Substitutions in a nanobody against an Aeromonas adhesion domain protein

The binder covers a patch of its target built from several strands and the loops beside them. The patch is mostly polar, with several acidic side chains, one lysine close by, a few exposed hydrophobic residues and a stretch rich in glycine, where the protein backbone itself is within reach. The target is an adhesion domain protein from Aeromonas, and the binder is a nanobody (a single-domain antibody). All structures here are computed models, and whether each change helps or hurts binding is likewise a computed prediction that no experiment has checked.

Target sequence: MKKNILALTALMVLSATAHAELKDSENTLHINGKVVLDGCAFEDGTIEGKVLNLELGEVSLASVKKAPTDIFATIGGDSSTALVCPPGIASVKMAFTPAADSYKGDVLLNIKESAEGGAAGVGFKVKAALGADLTGVDWIDFSNPEIKQVSVSENGKVDMIFGANYALSDELSNSKPGDVEANLPFVLSYM
Starting nanobody: QVQLVESGGGLVQPGGSLRLSCAASGFTFSKLYMNWYRQVPGQGLEWVTSISTDGYTNYADSVKGRFTVSRDNPKSTVSLQMNSLKPEDTGVYYCMARPTTGVGLPHWGQGTQVTVSS

Folding the sequences together gives this model.
Amino acid sequence: MKKNILALTALMVLSATAHAELKDSENTLHINGKVVLDGCAFEDGTIEGKVLNLELGEVSLASVKKAPTDIFATIGGDSSTALVCPPGIASVKMAFTPAADSYKGDVLLNIKESAEGGAAGVGFKVKAALGADLTGVDWIDFSNPEIKQVSVSENGKVDMIFGANYALSDELSNSKPGDVEANLPFVLSYM
Amino acid sequence: QVQLVESGGGLVQPGGSLRLSCAASGFTFSKLYMNWYRQVPGQGLEWVTSISTDGYTNYADSVKGRFTVSRDNPKSTVSLQMNSLKPEDTGVYYCMARPTTGVGLPHWGQGTQVTVSS
Repeated sequence: MKKNILALTALMVLSATAHAELKDSENTLHINGKVVLDGCAFEDGTIEGKVLNLELGEVSLASVKKAPTDIFATIGGDSSTALVCPPGIASVKMAFTPAADSYKGDVLLNIKESAEGGAAGVGFKVKAALGADLTGVDWIDFSNPEIKQVSVSENGKVDMIFGANYALSDELSNSKPGDVEANLPFVLSYM
Repeated sequence: QVQLVESGGGLVQPGGSLRLSCAASGFTFSKLYMNWYRQVPGQGLEWVTSISTDGYTNYADSVKGRFTVSRDNPKSTVSLQMNSLKPEDTGVYYCMARPTTGVGLPHWGQGTQVTVSS
């Protein structure tokens, strides 16, 4: 119907031009993507979003120190915190990524401080070990946390251990008893 | 009531071998993260090796390839095979048990002396 058959009163040239040679259209489909190796997983199969619960018991407020030297409670050294790495993973790095308002130096602050029943002036100090133990390890400085790194063992597994104690985040005279809770995000990277 | 008792220390020449043993009692041994530490003269405590409840081992760089840790849960023992010993391995070796969850202080043995000298 694009033939201009006005040829009776107009030139059939318009209809004839529909028969002119048409140029081929050369086009390209660009295909790209990325193929990656899997990282390590916890022994339960979790790859991301794992929550490790380190429970500390009750202590009296009067016993909480500004500079504790001892670990009070630990988690790790068993399957609950172990990583399983596929072949081709040579090392694991662990980096802590606390929110800017979640700490004061080496004290992780209480997220319950403004909640009903929350403690004031009390937080936690934390230690971590990746493929090692905690004795003699420094408390994490949350303003500049040390990156932990270890080579993956022959069995493709890596242990993690965390330890914590209560610590004053304020003067004892400004502190109040109550619930203490904190979150410490961390990122695992593989090489 | 809980106890860790080390044994097997002694005097050995450089290049020699020793096997330390640590017997645990009063524990649920299969639930303990077991460690060896050493106190070197003039230095603080140094972590040497660990073995997880599942048998995973970790070593300080200074002992990798020379030392082997193992555990025998039915016998409630952990062992440390020390090969190619050096004078810098001289010290008091302590067995230590750490609970894998919750509140609890680690338990230490009384130590066993290892002396590497010609």

Numbering runs sequentially along each chain, so it does not follow antibody numbering schemes. On the target, the acidic residues are Glu43, Glu55, Asp78, Asp133 and Asp159, the lysine is Lys157, and the hydrophobic spots include Leu56, Phe72 and Ile161. In the starting model, the binder's CDR1 and CDR2 sit over Gly77, Ala132, Asp133 and Asp159, while CDR3 runs along target residues 72 to 78 and also reaches Asp133. Each trial below changes the parent sequence, meaning the best design so far.

1. The first trial makes the substitution M96A, at the start of CDR3. Met96 of the binder only grazes Asp133 and Thr135 of the target. Introducing M96A into the binder is predicted to decrease its affinity for the target, so the parent sequence stays as it was. The model gives no dependable placement for Ala96. Alanine is much smaller than methionine, but contacts this light do not really explain the loss.

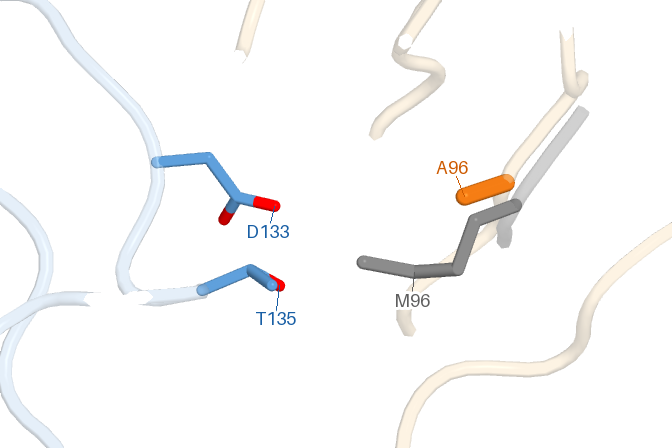
M96A, with the old side chain in gray, the new one in orange and the target's Asp133 and Thr135 in blue. Only one of the repeated predictions is pictured each time, with dashes for its possible hydrogen bonds; only those that persist from model to model count as bonds in the text.

2. This trial makes the substitution G102T in CDR3. Gly102 has no side chain to offer, but its backbone hydrogen-bonds with the backbone of the target's Thr74. If G102T were made, binding of this binder to the target would probably be compromised, and the parent sequence is kept. No reliable position emerges for the threonine. A plausible reason is that the added side chain needs room that glycine leaves free.

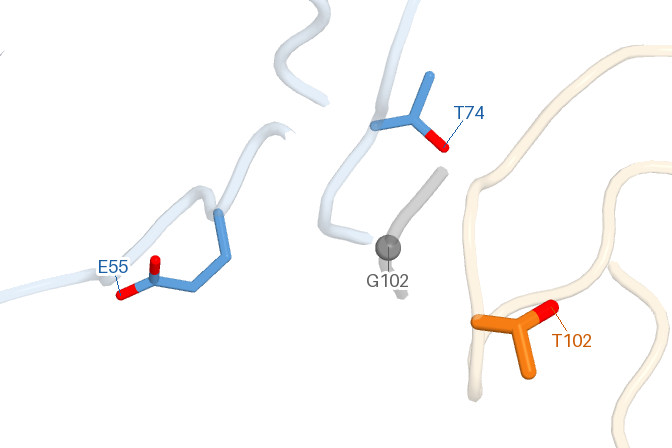
G102T laid onto the earlier design's pose, with the target's Glu55 and Thr74.

3. Here the substitution is T57P, late in CDR2. Thr57 makes no steady contact with the target. Introducing T57P into the binder raises its predicted affinity for the target, and Pro57 joins the parent sequence. The proline itself only brushes the target's Asn155. Nearby, the binder's Tyr56 gives up hydrogen bonds to Glu43 and Lys157 and its packing on Asp159, but gains packing on Asn155, while Arg98 now packs on Leu134. That balance does not explain the gain. Proline is more rigid than threonine, which might help the loop, but this is a guess.

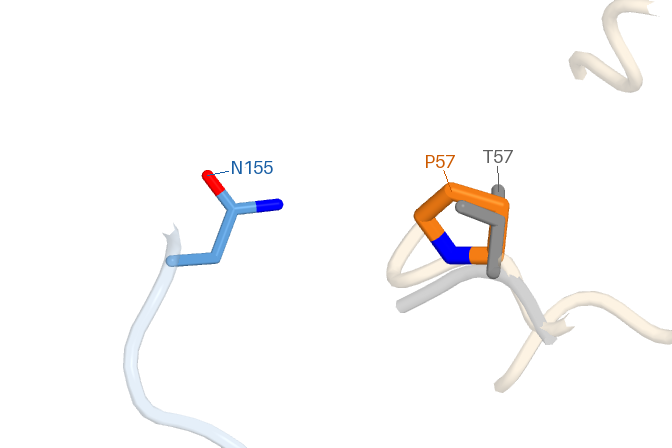
T57P, with the target's Asn155.

4. The next substitution is V103A in CDR3. Val103 packs on two hydrophobic target residues, Leu56 and Phe72. Once V103A is introduced, the binder becomes, by prediction, a weaker binder, and Val103 is retained. Ala103 makes only faint contact with the target's Ile71, Phe72, Ala73 and Thr74. Elsewhere in CDR3, Arg98 loses its packing on Leu134, and the backbone hydrogen bonds from Pro99 to Thr74 and from Thr100 to Gly76 disappear. The smaller side chain probably covers too little of the hydrophobic surface.

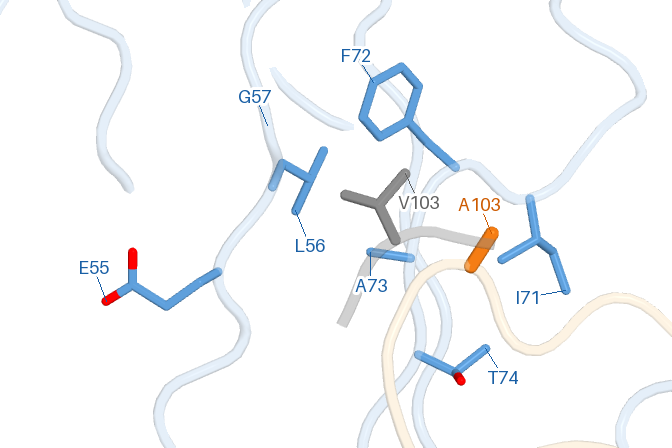
V103A, with target residues Glu55 to Gly57 and Ile71 to Thr74.

5. Two substitutions arrive together, S50D in CDR2 and G102S in CDR3. Ser50 lies lightly against Ala132 and Asp133 of the target, and Gly102 holds its backbone hydrogen bond with Thr74. Introducing S50D and G102S into the binder is predicted to decrease its affinity for the target greatly, so neither is carried forward. Neither new side chain can be placed with any certainty. Asp50 would bring a negative charge near the target's Asp133, which may contribute, but the pair cannot be separated here.

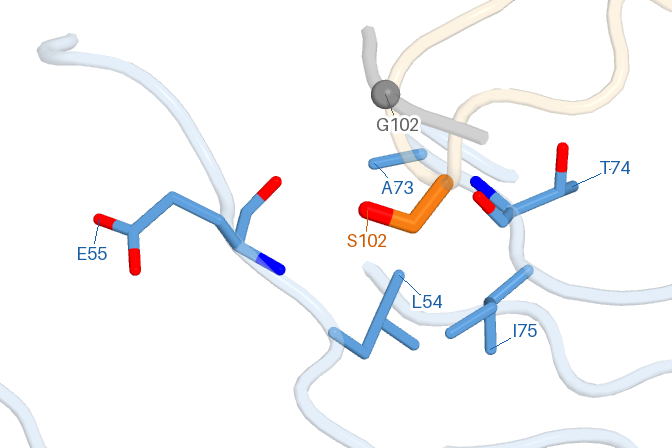
G102S laid onto the earlier design's pose, with the target's Leu54, Glu55, Ala73, Thr74 and Ile75.

6. This trial makes the substitution N58Y in CDR2. Asn58 packs on the target's Gly131 and hydrogen-bonds to Asp159. If N58Y were made, binding of this binder to the target would probably be improved, and Tyr58 enters the parent sequence. Tyr58 still packs on Gly131, adds packing on Asp159, and hydrogen-bonds to both the side chain and the backbone of Asp159. The binder's Tyr33 also gains packing on Ala132, while Tyr37 loses a hydrogen bond to Thr135. The larger aromatic side chain, still able to hydrogen-bond, likely accounts for the added contact.

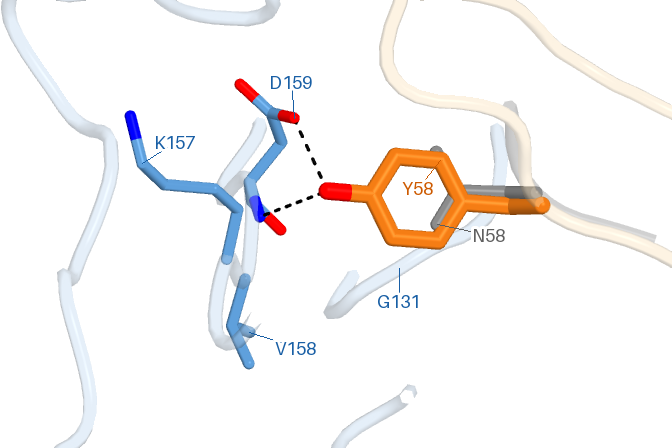
N58Y, with the target's Gly131, Lys157, Val158 and Asp159.

7. The substitution is N35R in CDR1. Asn35 packs on the target's Asp133. Introducing N35R into the binder sharply lowers its predicted affinity for the target, and Asn35 stays. The model does not settle on a position for Arg35. Its positive charge ought to suit an aspartate, so the likelier problem is its size.

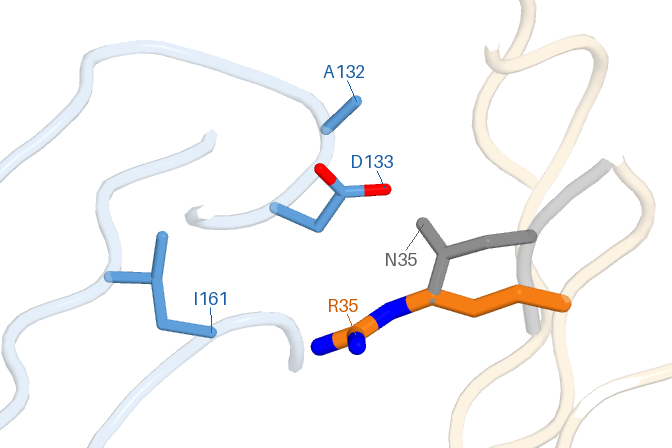
N35R, with the target's Ala132, Asp133 and Ile161.

8. Next comes T101Q in CDR3. Thr101 makes slight contact with Thr74 and Ile75 of the target. Once T101Q is introduced, the binder becomes, by prediction, a tighter binder, and Gln101 is carried forward. Its own contacts remain slight, now with the target's Asn53 and Thr74, while the neighboring Arg98 gains packing on Thr74. Glutamine is longer than threonine and still polar, which may suit this mostly polar edge, though the contacts give only a partial explanation.

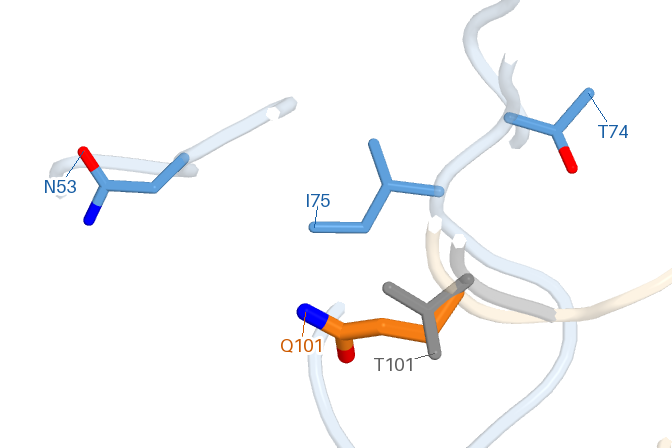
T101Q, with the target's Asn53, Thr74 and Ile75.

9. This trial makes the substitution R98L in CDR3. Arg98 forms a salt bridge with the target's Asp133, hydrogen-bonds to Thr135, and packs on Thr74 and Leu134. Introducing R98L into the binder is predicted to decrease its affinity for the target by a wide margin, and Arg98 is kept. Leu98 has no trustworthy placement in the model. Leucine carries no charge and cannot hydrogen-bond through its side chain, so it cannot replace the link to Asp133.

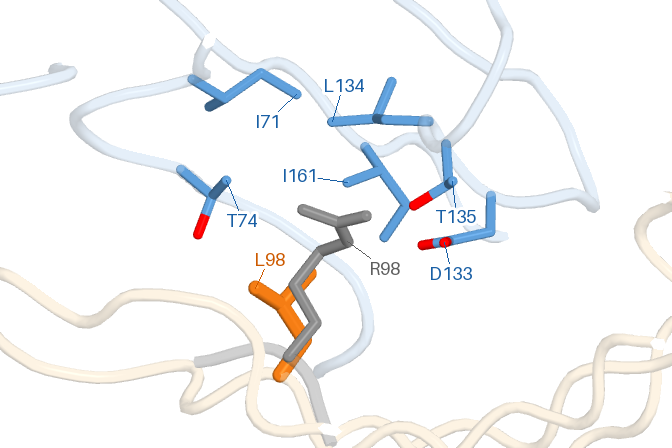
R98L laid onto the earlier design's pose, with target residues including Thr74, Asp133, Leu134 and Thr135.

10. Two CDR2 substitutions are made together, D54Q and Y58H. Asp54 sits close to the target's Glu43, which has the same negative charge. Tyr58 has the Gly131 and Asp159 contacts described in trial 6. If D54Q and Y58H were made, binding of this binder to the target would probably be improved, and both enter the parent sequence. Gln54 hydrogen-bonds to Glu43 and packs on Asp78 and Ser79. His58 packs on Gly131, Val158 and Asp159 and keeps a hydrogen bond to Asp159, but not the one to its backbone. Tyr56 regains its hydrogen bond to Glu43 and packs there, giving up Asn155; Ser52 now packs on Gly77, and Pro99 loses its backbone hydrogen bond to Thr74. Removing a like-charge clash is a reasonable explanation, but the trial does not show how much each substitution contributes.

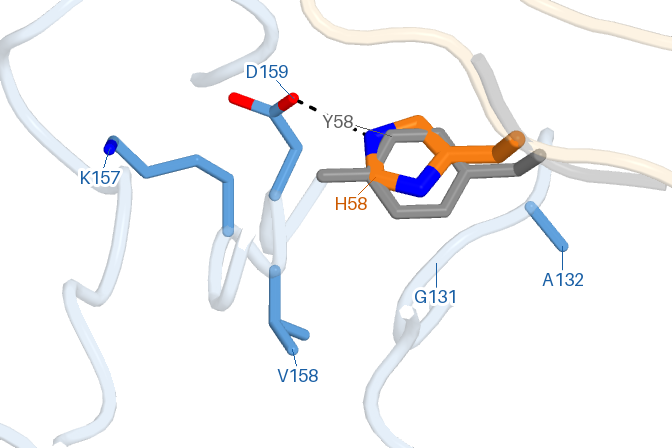
Y58H, with the target's Gly131, Ala132, Lys157, Val158 and Asp159.

11. The substitution is G104M in CDR3. Gly104 shares a backbone-to-backbone hydrogen bond with the target's Phe72. Introducing G104M into the binder lowers its predicted affinity for the target, so Gly104 remains. Met104 merely skims Phe72, and the backbone bond is gone. Pro99 regains its backbone hydrogen bond to Thr74 and Val103 packs on Ala73, but Gln54 loses its packing on Asp78 and Gln101 its hydrogen bond to the same residue. The bulk of a side chain where there was none probably disturbs the fit.

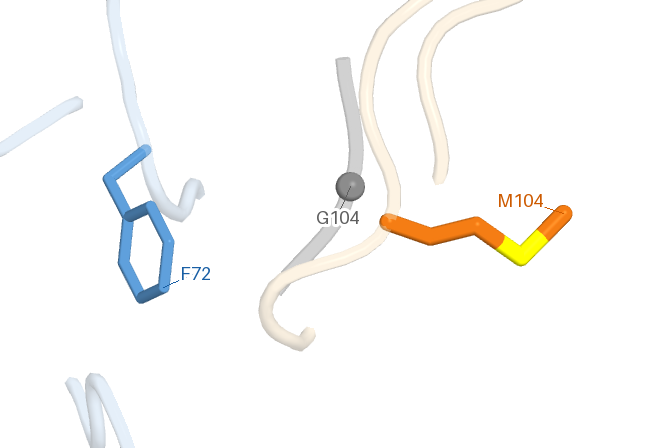
G104M, with the target's Phe72.

12. R98L is tried again, now in a parent that also carries Gln54 and His58. Arg98 has the same partners as before: Asp133, Thr135, Thr74 and Leu134 of the target. Once R98L is introduced, the binder becomes, by prediction, a much weaker binder, and Arg98 stays. Leu98 again cannot be placed reliably. The inference from trial 9 still fits: the lost charge is not made up for by the new CDR2 residues.

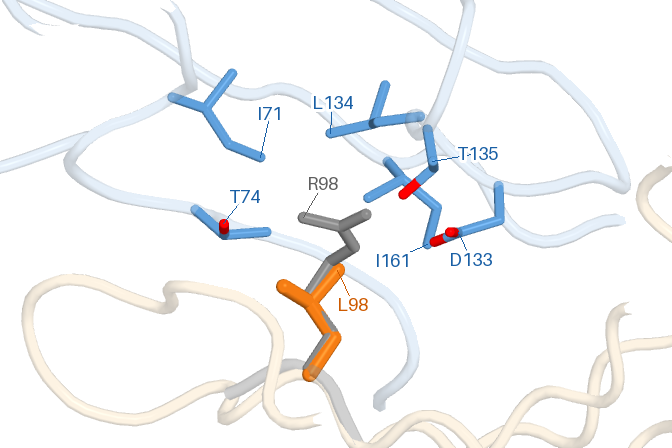
R98L in the newer parent, laid onto the earlier design's pose, with target residues including Thr74, Asp133, Leu134 and Thr135.

13. Two substitutions are combined, Y56D in CDR2 and G102V in CDR3. Tyr56 hydrogen-bonds to the target's Glu43 and packs on Glu43, Ala82 and Lys157; Gly102 keeps its backbone hydrogen bond with Thr74. Introducing Y56D and G102V into the binder is predicted to decrease its affinity for the target severely, and neither is adopted. The model is unsure where either new side chain goes. Asp56 would swap a broad aromatic ring for a small negative group near Glu43, a likely handicap, though the share due to each change is unknown.

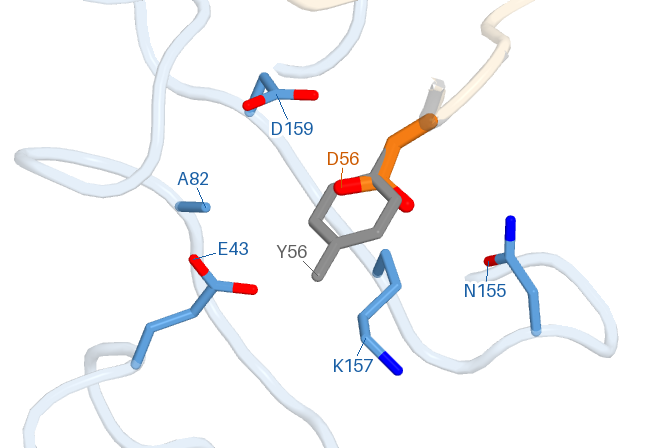
Y56D laid onto the earlier design's pose, with the target's Glu43, Ala82, Asn155, Lys157 and Asp159.

14. This trial returns to position 104 with G104K. Gly104 still has its backbone hydrogen bond with the target's Phe72. If G104K were made, binding of this binder to the target would probably be compromised, and glycine is kept. Lys104 just touches Phe72, without the backbone bond. Pro99 regains its backbone bond to Thr74, but Ser52 loses packing on Gly77, Gln54 on Asp78 and Arg98 on Thr74. As uncharged methionine fares badly here too, bulk seems a likelier cause than charge.

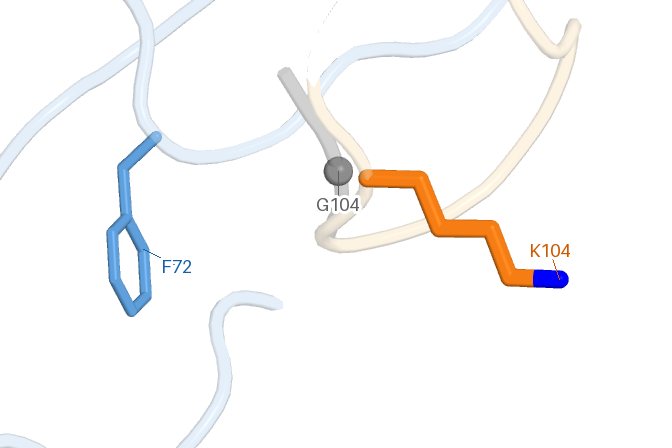
G104K, with the target's Phe72.

15. The substitution is Y33V in CDR1. Tyr33 packs on Gly77, Ala132, Asp133 and Ile161 of the target, and its side chain hydrogen-bonds to the backbone of Ala132. Introducing Y33V into the binder greatly lowers its predicted affinity for the target, and the parent sequence is unchanged. Val33 keeps only the packing on Gly77. Thr53 gains a hydrogen bond to the backbone of Gly77 and Tyr56 packs on Asp159, but Tyr56 loses Glu43 and Ala82, and Gln54 loses Asp78. Valine is smaller and has no hydroxyl, so it probably cannot cover the same surface or replace the hydrogen bond.

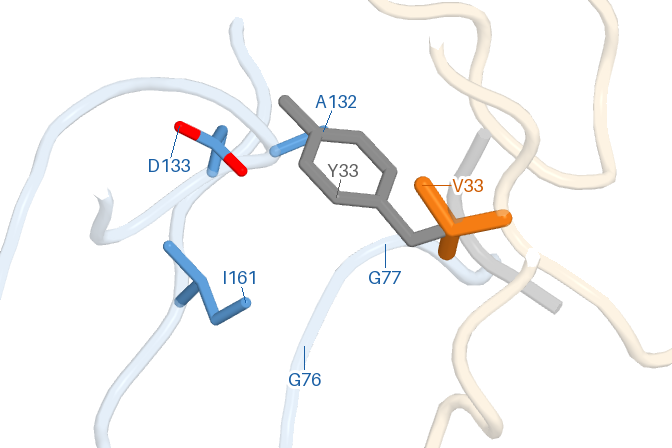
Y33V, with the target's Gly76, Gly77, Ala132, Asp133 and Ile161.

The best design overall is the parent sequence that came out of trial 10. It differs from the start by D54Q, T57P, N58H and T101Q, and is predicted to bind far more tightly than the starting nanobody.

Final nanobody: QVQLVESGGGLVQPGGSLRLSCAASGFTFSKLYMNWYRQVPGQGLEWVTSISTQGYPHYADSVKGRFTVSRDNPKSTVSLQMNSLKPEDTGVYYCMARPTQGVGLPHWGQGTQVTVSS

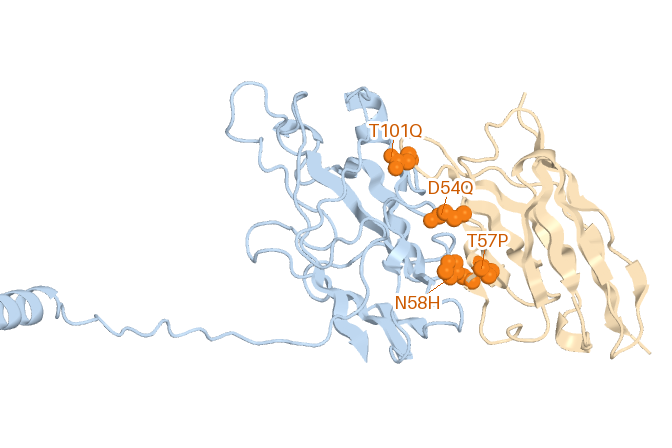
The whole final complex, with the target in pale blue, the binder in pale orange and the side chains that differ from the start as orange spheres.

What does this target want from a binder? The predictions favor an arginine at binder position 98, facing Asp133, and a tyrosine at 33, lying over Gly77, Ala132 and Ile161. Position 103 favors valine over alanine against the hydrophobic Leu56 and Phe72. In CDR2, position 58 favors an aromatic side chain that can hydrogen-bond near Asp159: tyrosine is predicted to be better than asparagine, while histidine was tested only alongside D54Q. That same pairing leaves some doubt at position 54, though a neutral, polar glutamine makes sense beside Glu43. Proline at 57 and glutamine at 101 are also favored, for reasons the contacts only partly show.

As for what to avoid, glycine looks best left alone at 104, where both methionine and lysine are predicted to weaken binding, and at 102, where threonine does so alone and serine and valine do so only in combination with other changes. Arginine at 35 looks too large, and alanine at 96 is disfavored without a clear reason. Extra negative charge at 50 or 56, near the target's own acids, is a sensible thing to avoid, but both were tested only in pairs, so that advice is tentative.